Biochemist: A helix-borne phenylalanine stands out at this site on the target, a DUF7674 domain-containing protein from Spirosoma.

The target sequence is: MRTTIDQTNLRQLLAEQIPEAAATFKALPGGTSVFVTLHKLCEVTSVLAHQNRFRAVKHCLLAAEDLLLHAEPRISNAVCSVYVFQLSRLLDKRDARAEVIHYLLPKALRAEYRRQITSCLP

The starting nanobody is: QVQLQESGGGLVQPGGSLRLSCAASGFISSDDLFRWYRQAPGEEREFVAFIIDDLGAINYADSVKGRFTISRDNGKNTLYLQMNSLKPEDTAVYFCVAGGPGGGDSWGQGTQVTVSS

Backbone model:
């Protein structure tokens, strides 16, 4: 069993897993909430995709996948309600960057995205 | 800023094949997003395929899967689109597109592909 991922170690884990954005996560104040931190992760993902830095985008997606699968419920719920919810704006665009992100989505994030878009049906 | 020049277009009968080339001048990286788009008269531009060599990531629009192959020549700054089993609906101007650092896109001038019915 791995060490529980919670608010106290979330920023460090993201900095380690996403070397391209390590400074961004290390700069977050110590009391930064899970919701704000995952919003930042989505912002970082979006900026990197706009810059065509798709290896770094893959690191962001894999970090979010790890949180979804292995973090405490408050964090994994925030991956769904904040990260995937906001990432859908990128995924719904009709351009090549959206196609690349769809290609790169790990299994659990992809399943959650599918769940969210089908939940809007009657 | 990279400059792109397509070649290899032409007139071909249905069921035939063409190979498009895209020569890049200037710096390009294995991380760069290369794409082919096409545009038929009176239509919007349509995504055809992308490649990101460093990630081994290649994908195609559903309309061309199994018939078209995108590739890149290592060290030659050249992108290719092999088009097999061509159909009249593949008639279009084909553009190569490179997405470099900072998100700016560079577009070639386009090459005409005409598949006679």
């Amino acid at each position: 069993m791995r060490t529980t991922i919670d608010q106290t170690n979330l920023r460090q884990l993201l900095a380690e897993q996403i070397p391209e954005a390590a400074a961004t996560f290390k700069a977050l104040p110590g009391g930064t909430s899970v919701f704000v931190t995952l919003h930042k992760l989505c912002e970082v993902t979006s900026v990197l995709a706009h810059q065509n830095r798709f290896r770094a985008v893959k690191h962001c997606l894999l970090a979010a996948e790890d949180l979804l699968l292995h973090a405490e419920p408050r964090i994994s719920n925030a991956v769904c309600s904040v990260y995937v919810f906001q990432l859908s704006r990128l995924l719904d665009k009709r351009d090549a960057r959206a196609e690349v992100i769809h290609y790169l989505l790990p299994k659990a994030l992809r399943a959650e995205y599918r769940r969210q878009i089908t939940s809007c049906l009657p | 800023q990279v400059q792109l020049q397509e070649s290899g277009g032409g007139l071909v009968q249905p069921g035939g094949s063409l190979r498009l080339s895209c020569a890049a001048s200037g710096f390009i990286s294995s991380d760069d997003l290369f794409r082919w788009y096409r545009q038929a008269p009176g239509e919007e531009r349509e995504f055809v395929a992308f490649i990101i060599d460093d990630l081994g990531a290649i994908n195609y629009a559903d309309s061309v899967k199994g018939r078209f192959t995108i590739s890149r020549d290592n060290g030659k700054n050249t992108l290719y689109l092999q088009m097999n089993s061509l159909k009249p609906e593949d008639t279009a101007v084909y553009f190569c597109v490179a997405g470099g650092p900072g998100g700016g896109d560079s577009w070639g001038q386009g090459t005409q592909v005409t598949v006679s019915s």

How do the two meet?

Structural biologist: Every structure and outcome here is a prediction, with no experiment behind it. Numbering runs sequentially along each chain, without an antibody scheme. That phenylalanine, target F54, forms a hydrophobic patch with V100 and Y103, which the binder covers with CDR1 and CDR2. Binder aspartates pair with target R55 and R97, and CDR3 lies against the target loop carrying N52. Each variant mutates the parent, the best binder so far.

Biochemist: What happens with F50Y and L55E?

Structural biologist: In CDR2, F50 rests on target E99, V100 and Y103, and L55 on target F54 and R55. The modelled interface deteriorates sharply, with no reliable placement of the binder. Both mutations add polarity to packing positions, which may be costly to bury, but their effects cannot be separated.

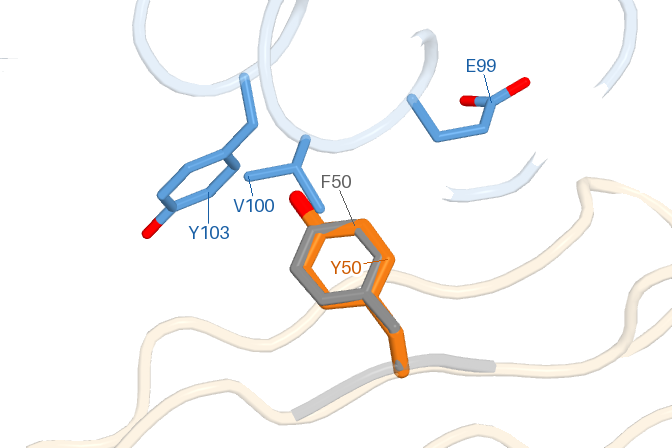
F50Y is laid onto the parent's pose beside target E99, V100 and Y103, with the old side chain gray, the new one orange and target residues blue. Throughout, dashed lines are the polar contacts of just the one model drawn; a bond that most other predictions lack is treated as absent in the text.

Biochemist: And F50L together with G103Y?

Structural biologist: F50 has those same neighbors, while the backbone of G103, in CDR3, hydrogen-bonds to target R97. Again there is a large deterioration, and the prediction cannot settle on a pose. Leucine may cover less surface than the ring, or tyrosine may crowd the loop.

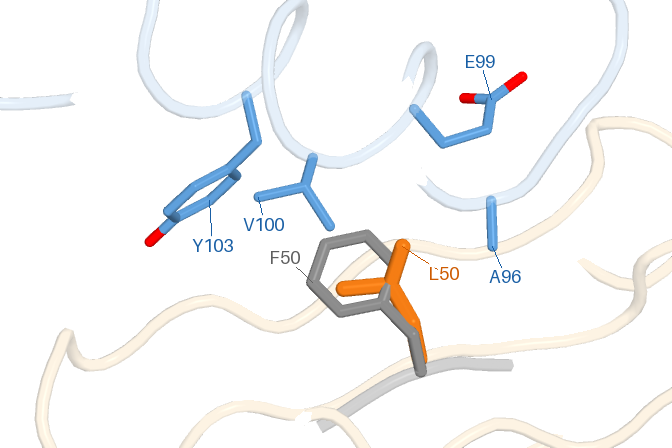
F50L is shown with target A96, E99, V100 and Y103.

Biochemist: How about F34L and G102N?

Structural biologist: F34 in CDR1 has no consistent target contact, and G102 in CDR3 grazes target H50 and Q51. The modelled interface improves, making this variant the parent. L34 still has no regular partner and N102 only brushes target Q51, so the contacts do not explain the gain.

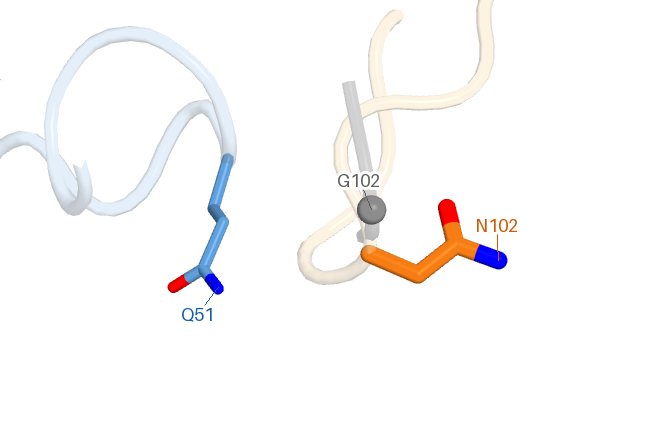
G102N appears beside target Q51.

Biochemist: What do D31G, L55F and D105N do?

Structural biologist: D31 in CDR1 skims target N52, L55 sits against target F54, R55 and L104, and D105 in CDR3 forms a salt bridge with target R97. The modelled interface deteriorates badly, leaving no trustworthy pose. Asparagine lacks the charge for that bridge and phenylalanine may fit the leucine's space poorly, though none of the three can be singled out.

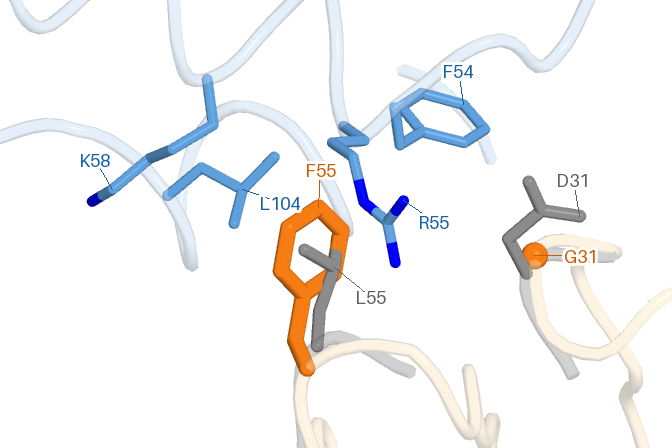
L55F and D31G are shown with target F54, R55, K58 and L104.

Biochemist: Take I52L with G99S.

Structural biologist: I52 in CDR2 spans target F54 and V100, and G99 in CDR3 just reaches target N52. Here the modelled interface deteriorates. L52 keeps target F54 but loses V100, while S99 settles against target N52. Binder F50 leaves target E99, and binder E44 gains a salt bridge to target R94. Moving the branch point at binder position 52 may spoil its fit, although the serine could contribute.

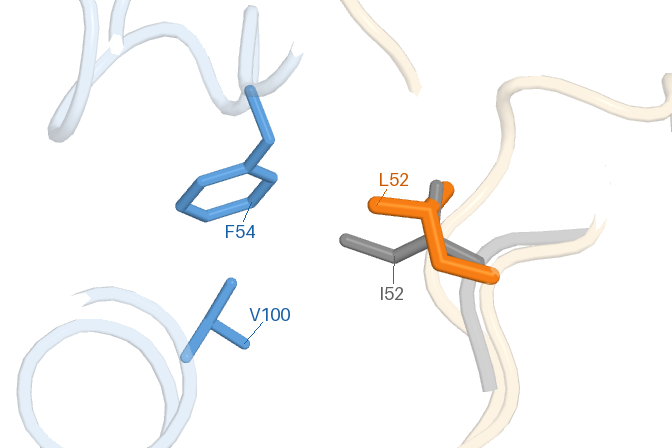
I52L is drawn with target F54 and V100.

Biochemist: What about D54E alone?

Structural biologist: D54, in CDR2, makes the salt bridge to target R55. The modelled interface deteriorates with glutamate there. E54 retains the bridge and also lies along the arginine, so charge pairing is not the whole story. Perhaps the shorter, less flexible aspartate holds the loop at a better distance.

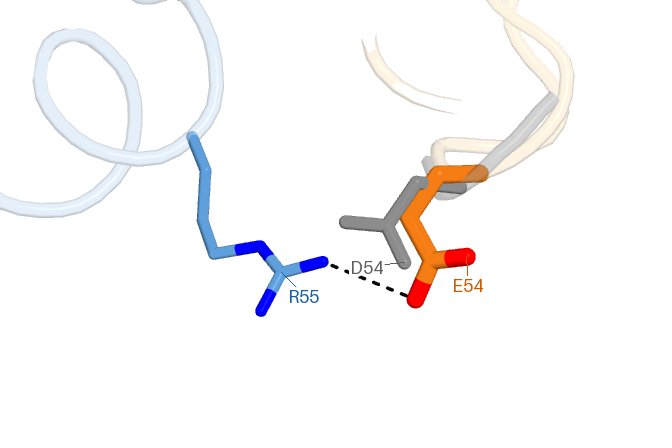
D54E is shown next to target R55.

Biochemist: And L55R combined with D105E?

Structural biologist: L55 contacts target F54, R55 and L104, and D105 pairs with target R97. The deterioration is severe, and no dependable pose emerges. The binder's new arginine could be repelled by the target's own R55, while the longer acid could misalign the salt bridge.

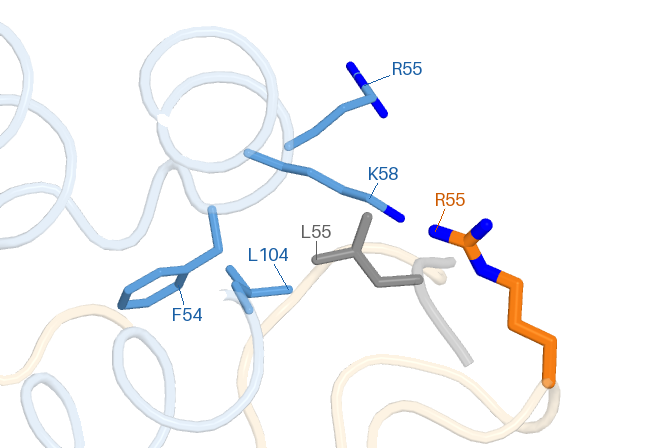
L55R is laid onto the parent's pose near target F54, R55, K58 and L104.

Biochemist: How does A57F fare?

Structural biologist: The methyl group of A57, in CDR2, sits against target Y103. This single mutation makes the modelled interface deteriorate sharply, and the binder's position becomes uncertain. The likely reading is that there is too little room for a ring.

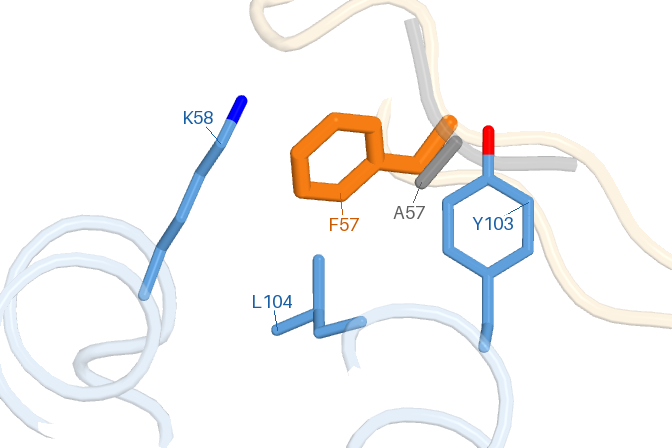
A57F appears with target K58, Y103 and L104.

Biochemist: What does D54P give?

Structural biologist: It replaces the aspartate paired with target R55. The modelled interface deteriorates greatly, without a credible pose to inspect. Proline removes the charge and restricts the backbone, which may explain why it costs more than glutamate.

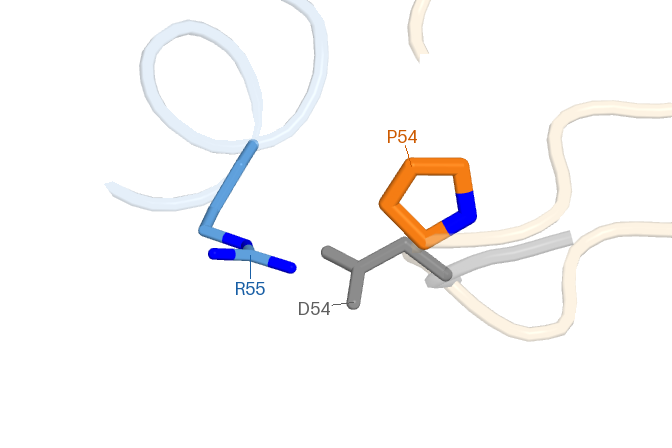
D54P is drawn beside target R55.

Biochemist: And G99L?

Structural biologist: G99 has only a glancing contact with target N52. A large deterioration follows. L99 reaches target N52 and F54, and binder L33 picks up target A96, but binder D105 loses its bridge to target R97 and binder F50 leaves target E99. The extra bulk seems to gain local packing at the expense of that charge pair.

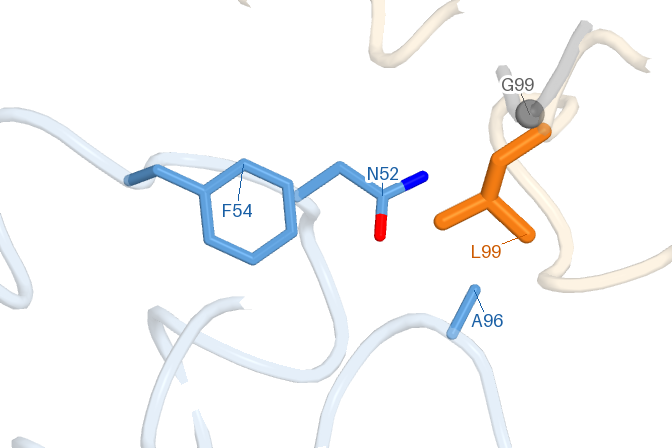
G99L is shown with target N52, F54 and A96, with the parent laid onto the variant's pose.

Biochemist: Consider L33F, G56Y and I58G together.

Structural biologist: L33 in CDR1 lies on target F54 and V100. In CDR2, the G56 backbone hydrogen-bonds to target Y103, which I58 lightly touches. The modelled interface deteriorates steeply, and the binder cannot be placed with confidence. Two new rings could crowd the patch, and relocating a glycine could reshape CDR2.

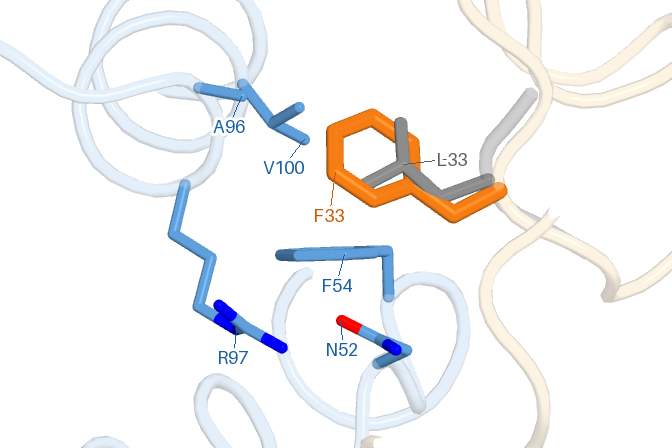
L33F is shown among target N52, F54, A96, R97 and V100.

Biochemist: What about G99S, G100P and G103S?

Structural biologist: All lie in CDR3. G99 grazes target N52, the G100 backbone hydrogen-bonds to it, and the G103 backbone bonds to target R97 and the main chain of target Q51. The modelled interface improves, and all three carry forward. S99 brushes target N52 and R97, both P100 and S103 bond to N52 through their backbones, and binder N102 takes over the main-chain bond with Q51. Binder F50 loses target E99, so that contact looks dispensable. Replacing flexible glycines may steady the loop, though no single mutation can take the credit.

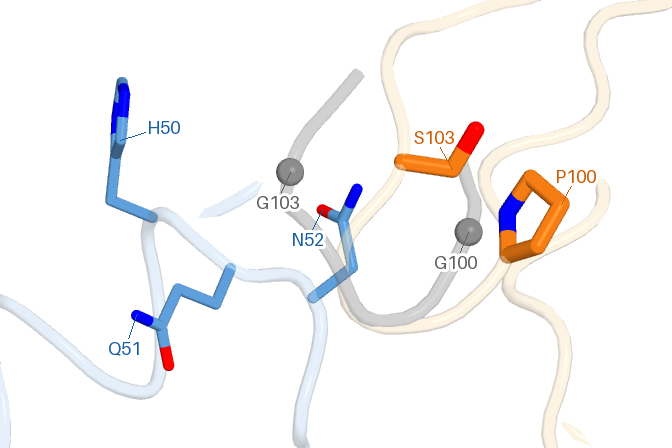
G103S and G100P appear with target H50, Q51 and N52.

Biochemist: How do L55F and G56A behave?

Structural biologist: L55 still rests on target F54, R55 and L104, while G56 now only skims target Y103. The modelled interface deteriorates markedly. F55 trades target L104 for K58, the A56 backbone bonds to target Y103, and binder F50 regains target E99. However, backbone hydrogen bonds vanish from binder D54 to target R55 and from binder P100 to target N52. The larger side chains may nudge both loops out of position.

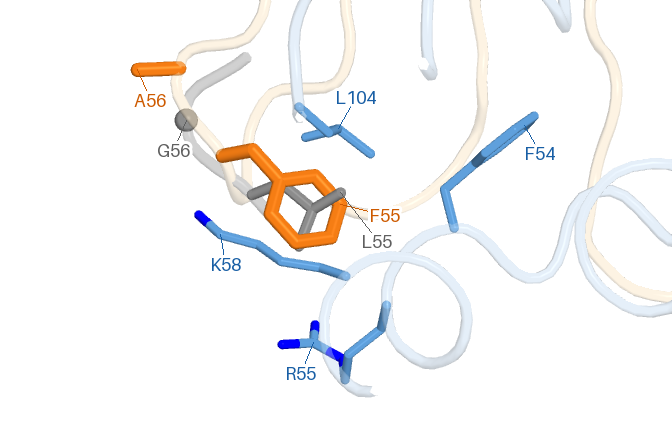
L55F and G56A are drawn with target F54, R55, K58 and L104.

Biochemist: And D54E on this parent?

Structural biologist: Here D54 holds target R55 through both a salt bridge and a backbone hydrogen bond. Once more the modelled interface deteriorates. E54 keeps the bridge and leans on the arginine, but the backbone bond disappears, supporting the idea that the acid's length matters.

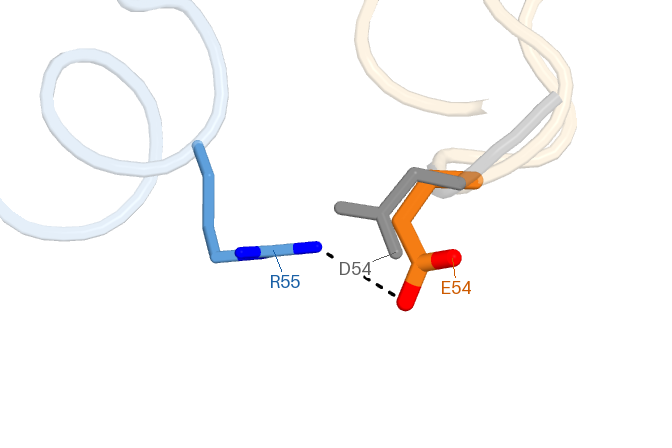
D54E is shown with target R55.

Biochemist: What does R35M do?

Structural biologist: R35, in CDR1, contacts target A96 and puts its positive charge near target R97. The modelled interface improves, and this variant becomes the parent. M35 preserves the A96 contact with a long, neutral side chain, so relief of charge repulsion is the probable reason.

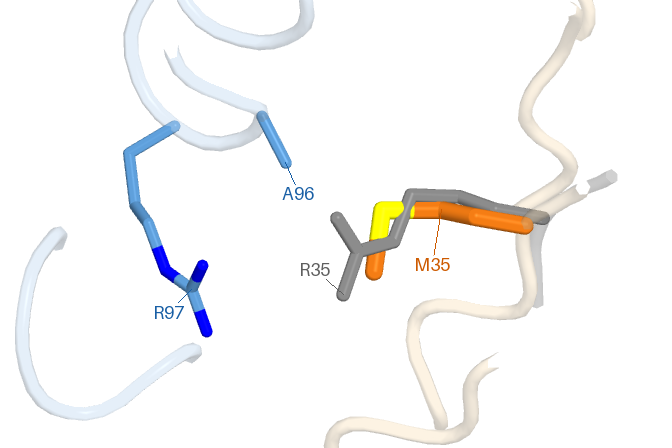
R35M appears beside target A96 and R97.

Biochemist: And I52P?

Structural biologist: I52 still spans target F54 and V100. The modelled interface deteriorates, and the pose shifts. P52 only grazes target N52 and F54. Binder D31, L33 and M35 gain contacts with target N52, A96 and V100, respectively, but binder D54 loses its salt bridge, L55 leaves target F54, and A57 leaves target Y103. Isoleucine probably helps seat the whole of CDR2.

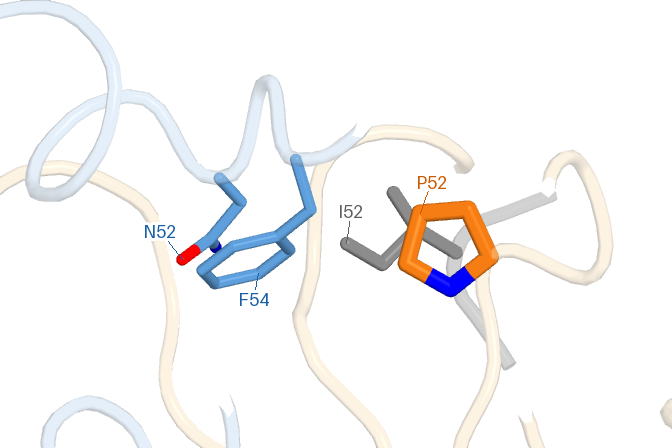
I52P is shown with target N52 and F54, with the parent laid onto the variant's pose.

Biochemist: Which design comes out best overall?

Structural biologist: The one carrying F34L, R35M, G99S, G100P, G102N and G103S. Its interface is confidently modelled and greatly improved over the start. In it, binder S99 hydrogen-bonds to target R97, and framework Y37 to the backbone of target A96.

Its sequence is: QVQLQESGGGLVQPGGSLRLSCAASGFISSDDLLMWYRQAPGEEREFVAFIIDDLGAINYADSVKGRFTISRDNGKNTLYLQMNSLKPEDTAVYFCVASPPNSGDSWGQGTQVTVSS

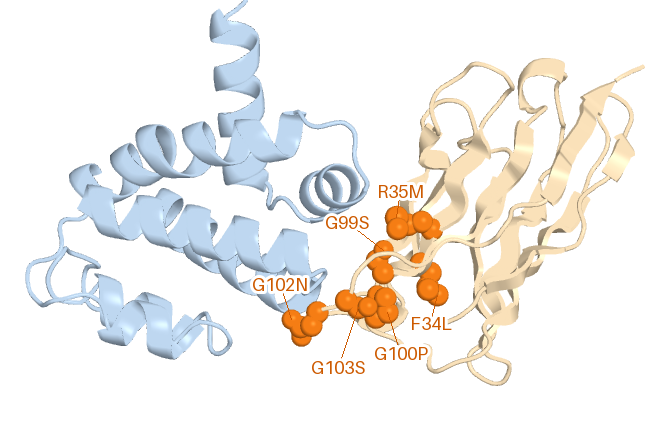
The whole final complex shows the target in pale blue and the binder in pale orange, with side chains that differ from the start as orange spheres.

Biochemist: So what does this target want from a binder?

Structural biologist: The predictions favor closely fitted hydrophobic cover for target F54, V100 and Y103. On the binder, that means aliphatic L33, I52 and L55, aromatic F50, and a small A57. Around that core, they favor aspartates at binder positions 54 and 105 facing target R55 and R97, a neutral side chain at binder position 35, and a less glycine-rich CDR3 whose backbone bonds to target Q51 and N52.

Single mutations argue against bulk at binder positions 57 and 99, proline at 52 or 54, a longer acid at 54, and positive charge beside target R97. The case for keeping binder L33, F50, L55 and D105 is less direct, because they change only alongside other residues, but every variant that alters one of them has a much poorer modelled interface.